A proline at the start of a helix marks one side of this site on urease subunit gamma. Beside it, another helix presents a hydrophobic stripe, with an aspartate at one end and a cluster of arginines at the other.

Target sequence: MHLSPQEKDKLLIVTAALLAERRLNRGLKLNHPEAVAWLSFLVLEGARDGKSVAELMQEGTTWLSRNQVMDGIPELVQEVQIEAVFPDGTKLVTLHDPIR

Starting minibinder, 94 residues: SELERMERRVAFYLVFIEAYLMNVRELLEEVREKGFTDDTEEMAGLDAFVFYLFYDALMEVAEEAGLEKYIERAEEVERRFKETMRRIFARKGQ

Predicted structure:
Amino acid sequence: MHLSPQEKDKLLIVTAALLAERRLNRGLKLNHPEAVAWLSFLVLEGARDGKSVAELMQEGTTWLSRNQVMDGIPELVQEVQIEAVFPDGTKLVTLHDPIR
Amino acid sequence: SELERMERRVAFYLVFIEAYLMNVRELLEEVREKGFTDDTEEMAGLDAFVFYLFYDALMEVAEEAGLEKYIERAEEVERRFKETMRRIFARKGQ
């Protein structure tokens, strides 16, 4: 099987997100790249589920709270951008100030 | 440019391997305080698995692009990662 660079990067992100989920389930706080990976993963899954870009941008502000990440991470993660495959095509999703 | 895209990818991978180094440093402190457990071994294994996925991706792209400073940094991060892991597992059975 041959994966494009974009497919390889998404696999890496999904893998990092699954480890981040394990940390959340243990009650541990996420660091900067873990929070980005987790939010990106939820965008990718929501797109496959058929949610709209607008729905994902709205819902994305509820997926991680300040107490689930290390101090300072909400202010560092001002945007998360990821290309996601929707049933009707590939679209860019940008989450703004997603950790509240 | 293609080089700029490759450098952005490499910088992205570097952020992750540095994060997993910090994760195992945190795990080492937990082990020093509470001891080595089956959960310790599972978490260390998961951190190592994901660390090396990102590390291998970093080295592949950085070597192709001739990004020597990134290679040097990544190798330093890996040395520290391995040392931390060795210290964690030295406490197994204590």

The binder met the target with the first two of its three helices. All structures and outcomes here were computed rather than measured, so read every binding effect as a prediction.

## Round 1: Glu63 and Arg87

Binder Glu63 to Arg in helix 2 and Arg87 to Lys in helix 3 changed residues with no lasting target contact. According to the prediction, the binder held the target about as well as before. Neither replacement engaged the target, and the starting design stayed.

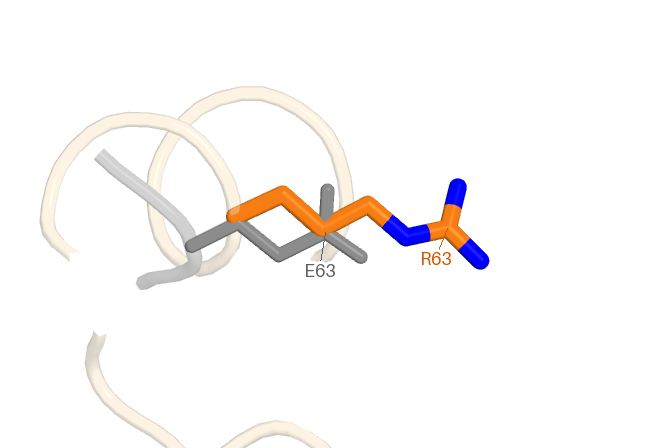
Glu63 to Arg, old side chain gray and new orange, with no target residue (otherwise blue) near enough to draw. Throughout, dashed lines are the polar contacts of just the one model drawn; the description keeps to bonds found in a majority of the models.

## Round 2: Lys69

Lys69 to Asp reversed a charge in binder helix 3, off the interface. Carrying it, the modeled complex appeared about as stable as the starting one. Asp69 also stayed clear of the target and was not kept.

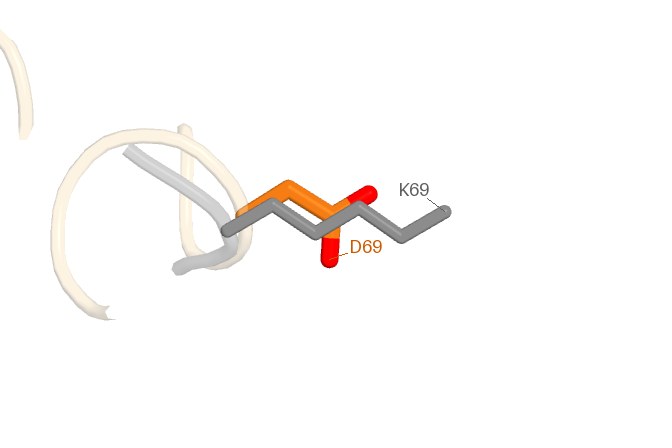
Lys69 to Asp, with no target residue near enough to draw.

## Round 3: Arg9, Ala19 and Glu30

Binder helix 1 received Arg9 to Glu, Ala19 to Thr and Glu30 to Tyr. Arg9 and Glu30 had formed salt bridges with target Asp9 and Arg26, while Ala19 rested against target Pro33. With these substitutions, binding was expected to decrease sharply. No reliable binding pose emerged, and the set was dropped. Placing an acid opposite Asp9 may have contributed.

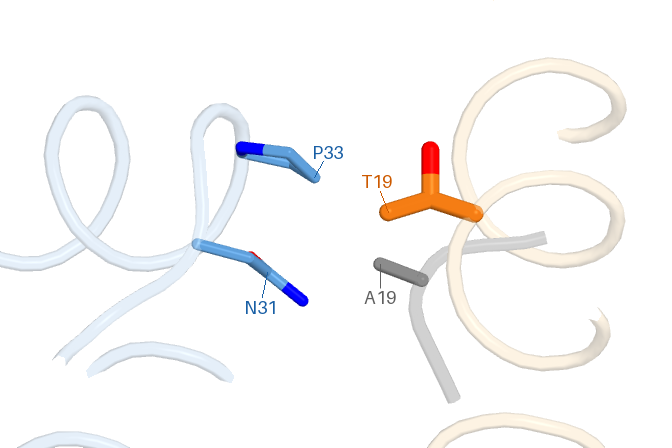
Ala19 to Thr beside target Asn31 and Pro33.

## Round 4: Glu42 and Leu46

In binder helix 2, Glu42 to Leu replaced a salt bridge partner of target Arg22, and Leu46 to Tyr enlarged a side chain touching target Leu19. The resulting complex was predicted to be much looser, with no trustworthy placement, so neither was kept. Lost charge pairing or crowding could explain it.

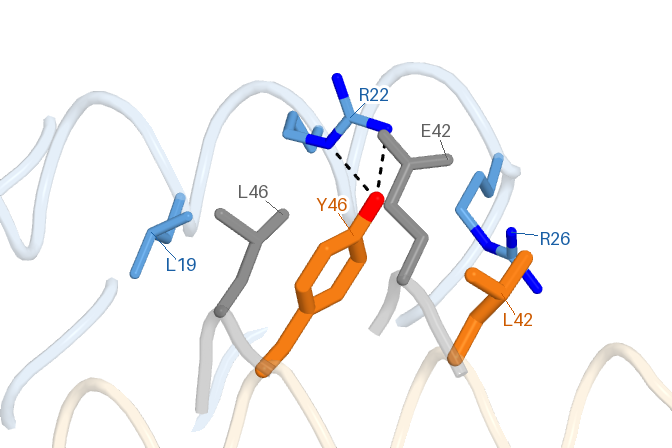
Leu46 to Tyr and Glu42 to Leu, with target Leu19, Arg22 and Arg26.

## Round 5: Val15, Ala19 and Leu67

Val15 to Ala and Ala19 to Gly trimmed binder helix 1 where it lay against target Pro33, while Leu67 to Phe changed a loop outside the interface. The prediction had this binder holding the target better, and it became the best design so far.

Ala15 only grazed Pro33, and the Gly19 backbone hydrogen bonded to target Asn31. Smaller side chains may have let the helix settle closer to the rigid proline, though no substitution was tested alone.

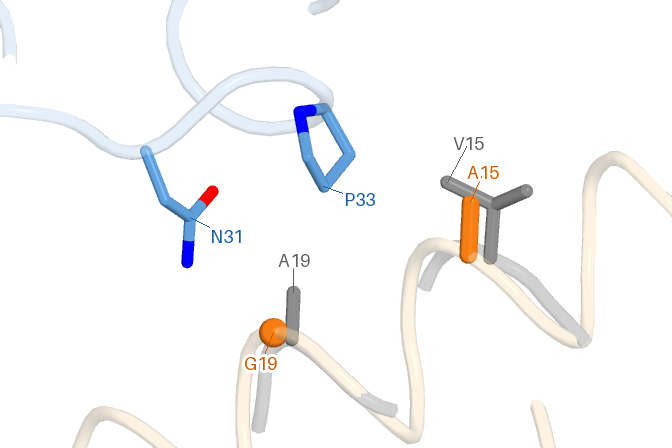
Ala19 to Gly and Val15 to Ala, with target Asn31 and Pro33.

## Round 6: Arg9

Binder Arg9 to Leu put a hydrophobic residue in place of target Asp9's salt bridge partner. With leucine, the modeled complex appeared far less stable than the best design so far and had no dependable pose. Arg9 stayed. This isolated substitution suggests that the charge pair anchors that end of the interface.

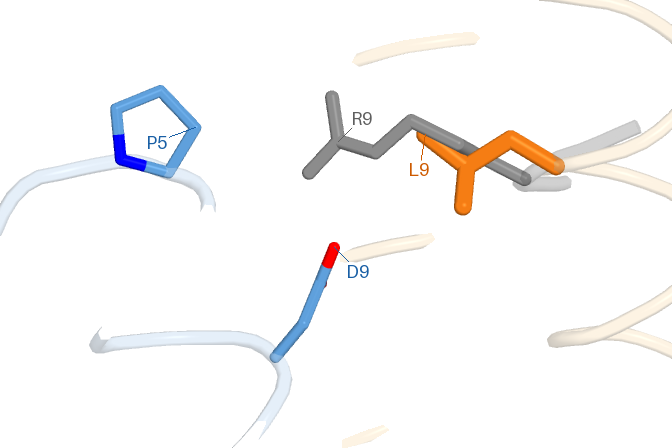
Arg9 to Leu near target Pro5 and Asp9.

## Round 7: Ala48

Ala48 to Ser added a hydroxyl in binder helix 2, at a position without steady target contact. Binding was expected to increase, and the serine was carried forward. Ser48 did not engage the target either. Binder Asn23 regained a hydrogen bond to target Asn31, but the contacts offer no clear explanation.

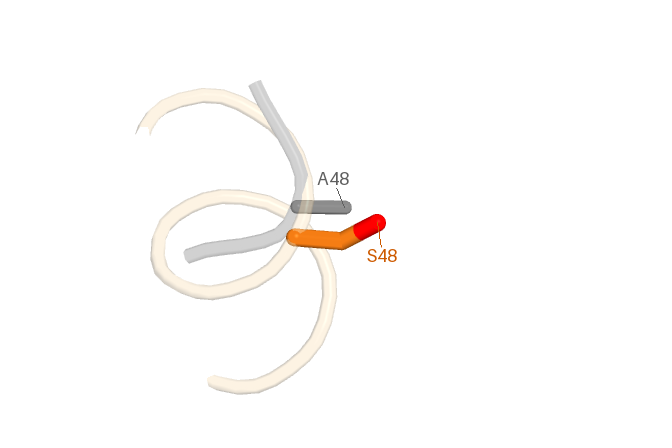
Ala48 to Ser, with no target residue close enough to show.

## Round 8: Gly19 and Asp39

Binder Gly19 to Phe came with Asp39 to Glu. The glycine backbone had bonded to target Asn31, and the aspartate had paired with target Arg26. This complex was predicted to be far looser than the best design so far and was discarded. Its pose was uncertain, but as with threonine earlier, position 19 may have lacked room.

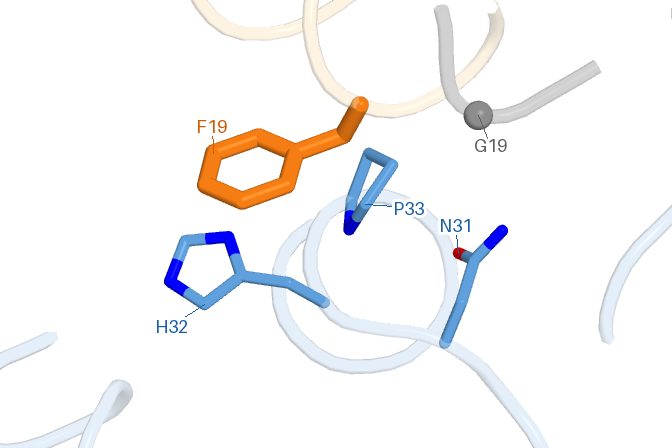
Gly19 to Phe beside target Asn31, His32 and Pro33.

## Round 9: Thr40 and Asp47

Binder helix 2 received Thr40 to Ala and Asp47 to Glu. Thr40 had no lasting contact, and Asp47 just brushed target Leu19. According to the prediction, the pair improved the binder's hold, giving a new best design so far.

Ala40 stayed off the target, while Glu47 lay against Leu19 and formed a salt bridge with target Arg23, probably thanks to its extra methylene. Binder Asn23 shifted a hydrogen bond from target Asn31 to Arg23, and binder Glu30 recovered its bridge to target Arg26.

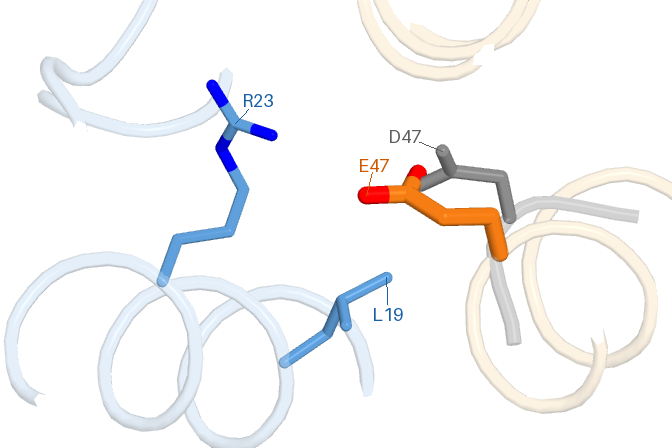
Asp47 to Glu with target Leu19 and Arg23.

## Round 10: Tyr13, Tyr20 and Glu26

Binder helix 1 took Tyr13 to Phe, Tyr20 to Met and Glu26 to Asp. On the target, Tyr13 had hydrogen bonded to Asp9 and touched Leu12, Tyr20 had met Leu19, and Glu26 had paired with Arg23. Carrying all three, the modeled complex appeared much less stable, and they were dropped.

Phe13 and Met20 kept the leucine contacts, but the Asp9 bond was gone and Asp26 fell short of Arg23. Those polar losses are plausible causes.

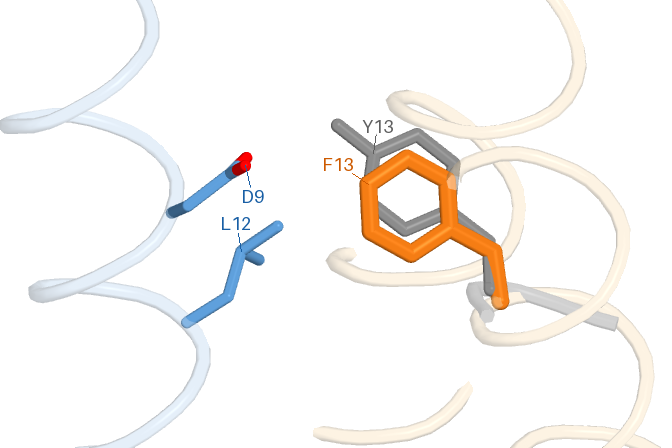
Tyr13 to Phe with target Asp9 and Leu12.

## Round 11: Glu47

Binder Glu47 to Asp shortened the acid contacting target Leu19 and Arg23, leaving binder Ala40 in place. With this reversal, binding was expected to decrease, so Glu47 stayed. Asp47 lost the salt bridge and scarcely reached Leu19. Since the charge was unchanged, side chain length probably made the difference.

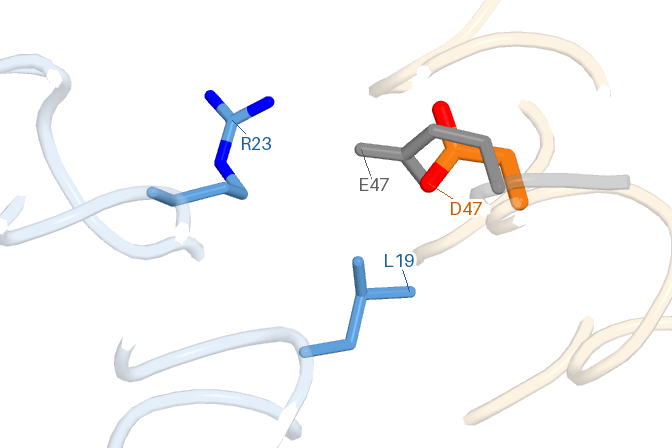
Glu47 to Asp with target Leu19 and Arg23.

## Round 12: Tyr20 and Arg87

Binder Tyr20 to Phe removed the hydroxyl from a ring touching target Leu19, and Arg87 to Glu reversed a charge outside the interface. The complex was predicted to be about as tight as the best design so far, which was retained. Phe20 still met Leu19, suggesting the hydroxyl was dispensable.

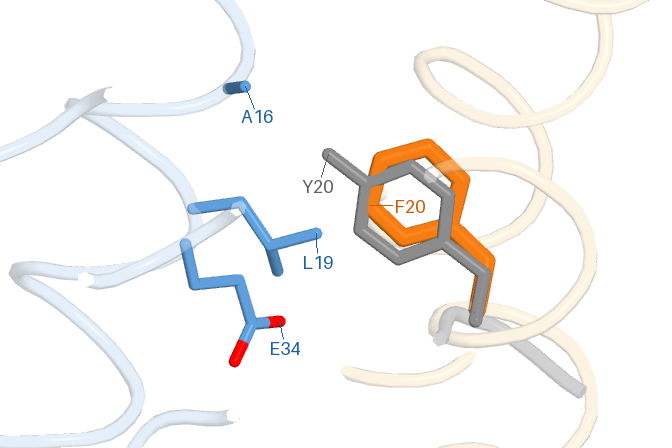
Tyr20 to Phe among target Ala16, Leu19 and Glu34.

## Round 13: Phe16, Glu30 and Leu53

The binder took Phe16 to Leu, Glu30 to Asp and Leu53 to Gln. Phe16 had nestled among target Ala16, Pro33 and Ala37, Glu30 had paired with target Arg26, and Leu53 had covered target Thr15. The prediction gave a far weaker hold with no reliable pose, and none was kept. Reduced hydrophobic contact and a shorter acid could both have contributed.

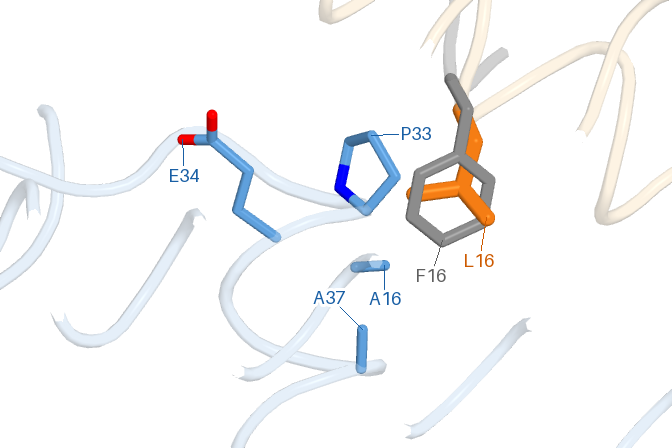
Phe16 to Leu among target Ala16, Pro33, Glu34 and Ala37.

## Round 14: Ala15 and Asn23

Binder helix 1 received Ala15 to Gly and Asn23 to Ser. Ala15 had grazed target Pro33, and Asn23 had hydrogen bonded to target Arg23 and Glu34. With this pair, the modeled complex appeared less stable, and it was set aside.

Gly15 still brushed Pro33, but Ser23 kept only the Glu34 bond. Serine may be too short to span both partners, and another glycine may have loosened the helix.

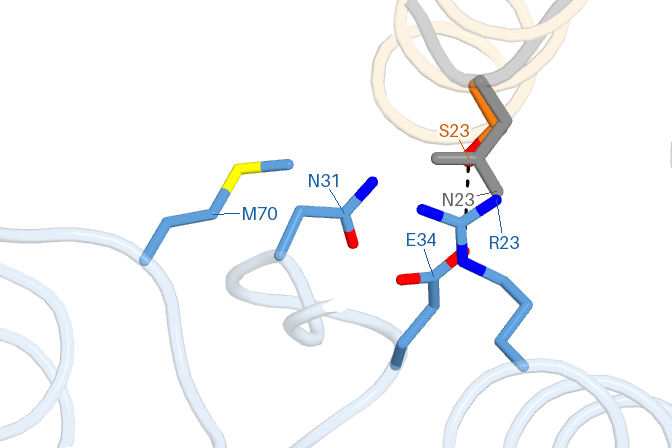
Asn23 to Ser with target Arg23, Asn31, Glu34 and Met70.

## Round 15: Glu30

Binder Glu30 to Gln neutralized a partner of target Arg26 while preserving its size. Binding was expected to decrease, so Glu30 stayed. Gln30 made no lasting contact, and the loss spread to other contacts, including binder Asn23's bond to target Arg23. Charge seems to matter here, although the bridge had lapsed in round 2 without evident cost.

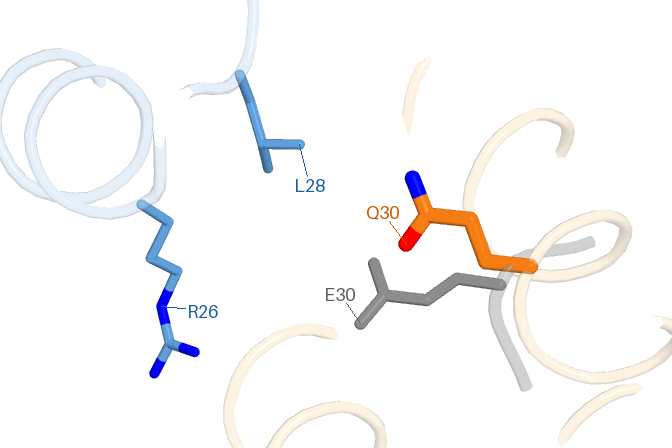
Glu30 to Gln near target Arg26 and Leu28.

## Round 16: Tyr13, Tyr20 and Glu30

Binder Tyr13 to Lys changed the ring against target Asp9 and Leu12, while Tyr20 to Ile and Glu30 to Asp changed partners of target Leu19 and Arg26. The complex bearing them was predicted to be much looser and was not kept.

Lys13 bridged to Asp9 and touched Leu12, and Ile20 met Leu19, but Asp30 hardly reached Arg26. Binder Phe16 also exchanged target Ala37 for Leu19. The new salt bridge apparently could not offset the shorter acid and rearranged packing.

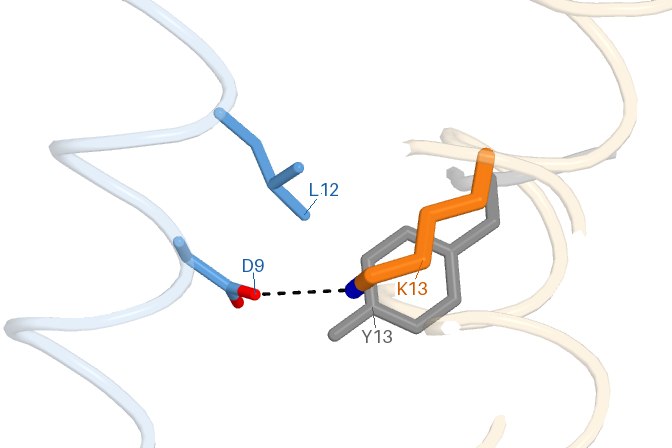
Tyr13 to Lys with target Asp9 and Leu12.

## Round 17: Arg9, Glu42 and Leu53

Binder Arg9 to Ala, Glu42 to Arg and Leu53 to Tyr replaced partners of target Asp9, Arg22 and Thr15, respectively. According to the prediction, the binder held far worse and could not be placed reliably, so all were dropped. Losing Arg9 might have sufficed, and an arginine facing Arg22 probably added repulsion.

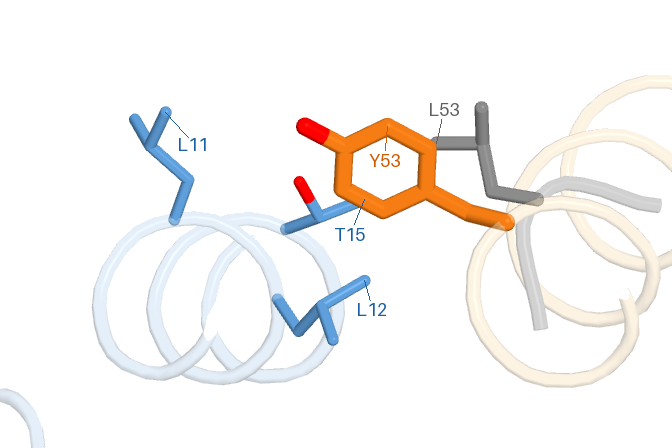
Leu53 to Tyr near target Leu11, Leu12 and Thr15.

## Round 18: Phe16, Leu27 and Ala57

The binder took Phe16 to His, Leu27 to Glu and Ala57 to Thr. Phe16 had contacted target Ala16, Pro33 and Ala37, Leu27 had no steady partner, and Ala57 had skimmed target Leu12. Carrying these, the modeled complex appeared far less stable, and they were discarded.

Thr57 settled against Leu12 and Glu27 found no partner. His16 kept only Pro33, and binder Glu30 lost target Arg26. A polar ring probably suits the alanine patch poorly, though its effect was not isolated.

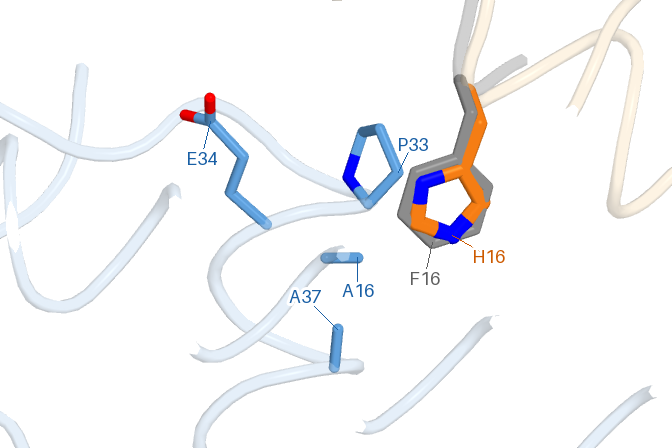
Phe16 to His among target Ala16, Pro33, Glu34 and Ala37.

## Round 19: Arg9 and Asn23

Binder Arg9 to Met replaced the partner of target Asp9, and Asn23 to His replaced the amide linking target Arg23 and Glu34. Binding was expected to fall steeply, and neither was kept. As with every other Arg9 replacement, no dependable pose emerged, so the histidine's own effect remained unclear.

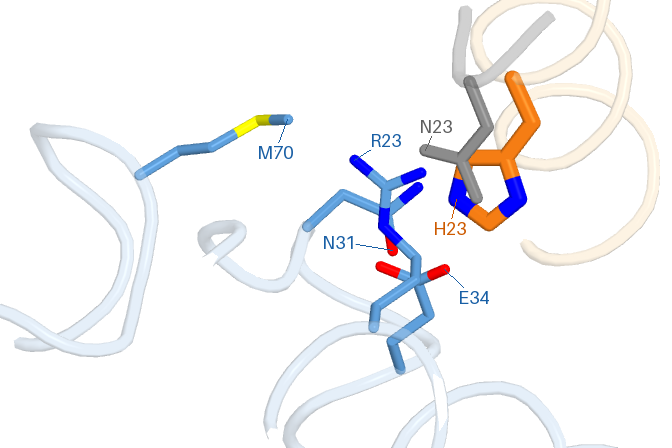
Asn23 to His with target Arg23, Asn31, Glu34 and Met70.

## What the predictions favor

The best design overall came from round 9 and was predicted to bind far better than the start. It carried Val15 to Ala, Ala19 to Gly, Thr40 to Ala, Asp47 to Glu, Ala48 to Ser and Leu67 to Phe.

Final sequence: SELERMERRVAFYLAFIEGYLMNVRELLEEVREKGFTDDAEEMAGLESFVFYLFYDALMEVAEEAGFEKYIERAEEVERRFKETMRRIFARKGQ

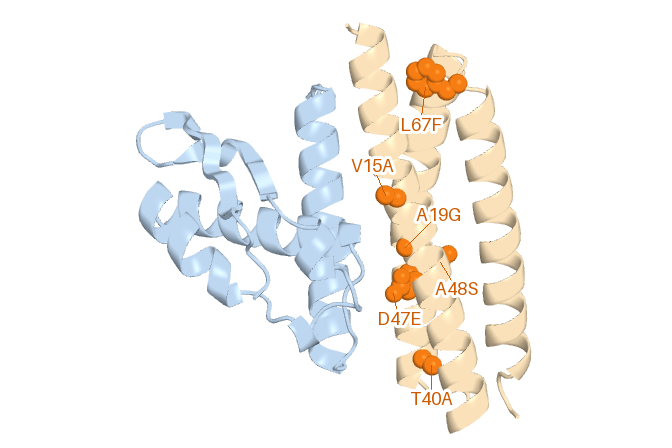
The final complex, target pale blue and binder pale orange, with side chains that differ from the start as orange spheres.

The predictions favor a hydrophobic center flanked by complementary charges. In the center, binder Phe16 covers target Ala16, Pro33 and Ala37. Tyr or Phe at binder position 20, with Leu46, Val50, Leu53 and Phe54, lines the target stripe from Leu12 to Leu19.

At one end, binder Arg9 and Tyr13 engage target Asp9. At the other, binder Glu26, Glu30, Asp39, Glu42 and Glu47 meet target Arg22, Arg23 and Arg26, supported by packing from binder Met43 and hydrogen bonds from binder Asn23. The clearest evidence at the interface, from single substitutions, favors arginine at binder position 9, a negative charge at 30 and glutamate's reach at 47.

Combined substitutions more tentatively favor small residues at binder positions 15 and 19, near target Pro33 and Asn31. The predictions argue against replacing Arg9, shortening or neutralizing the acids that face the arginines, adding bulk at position 19, or making Phe16 smaller or more polar.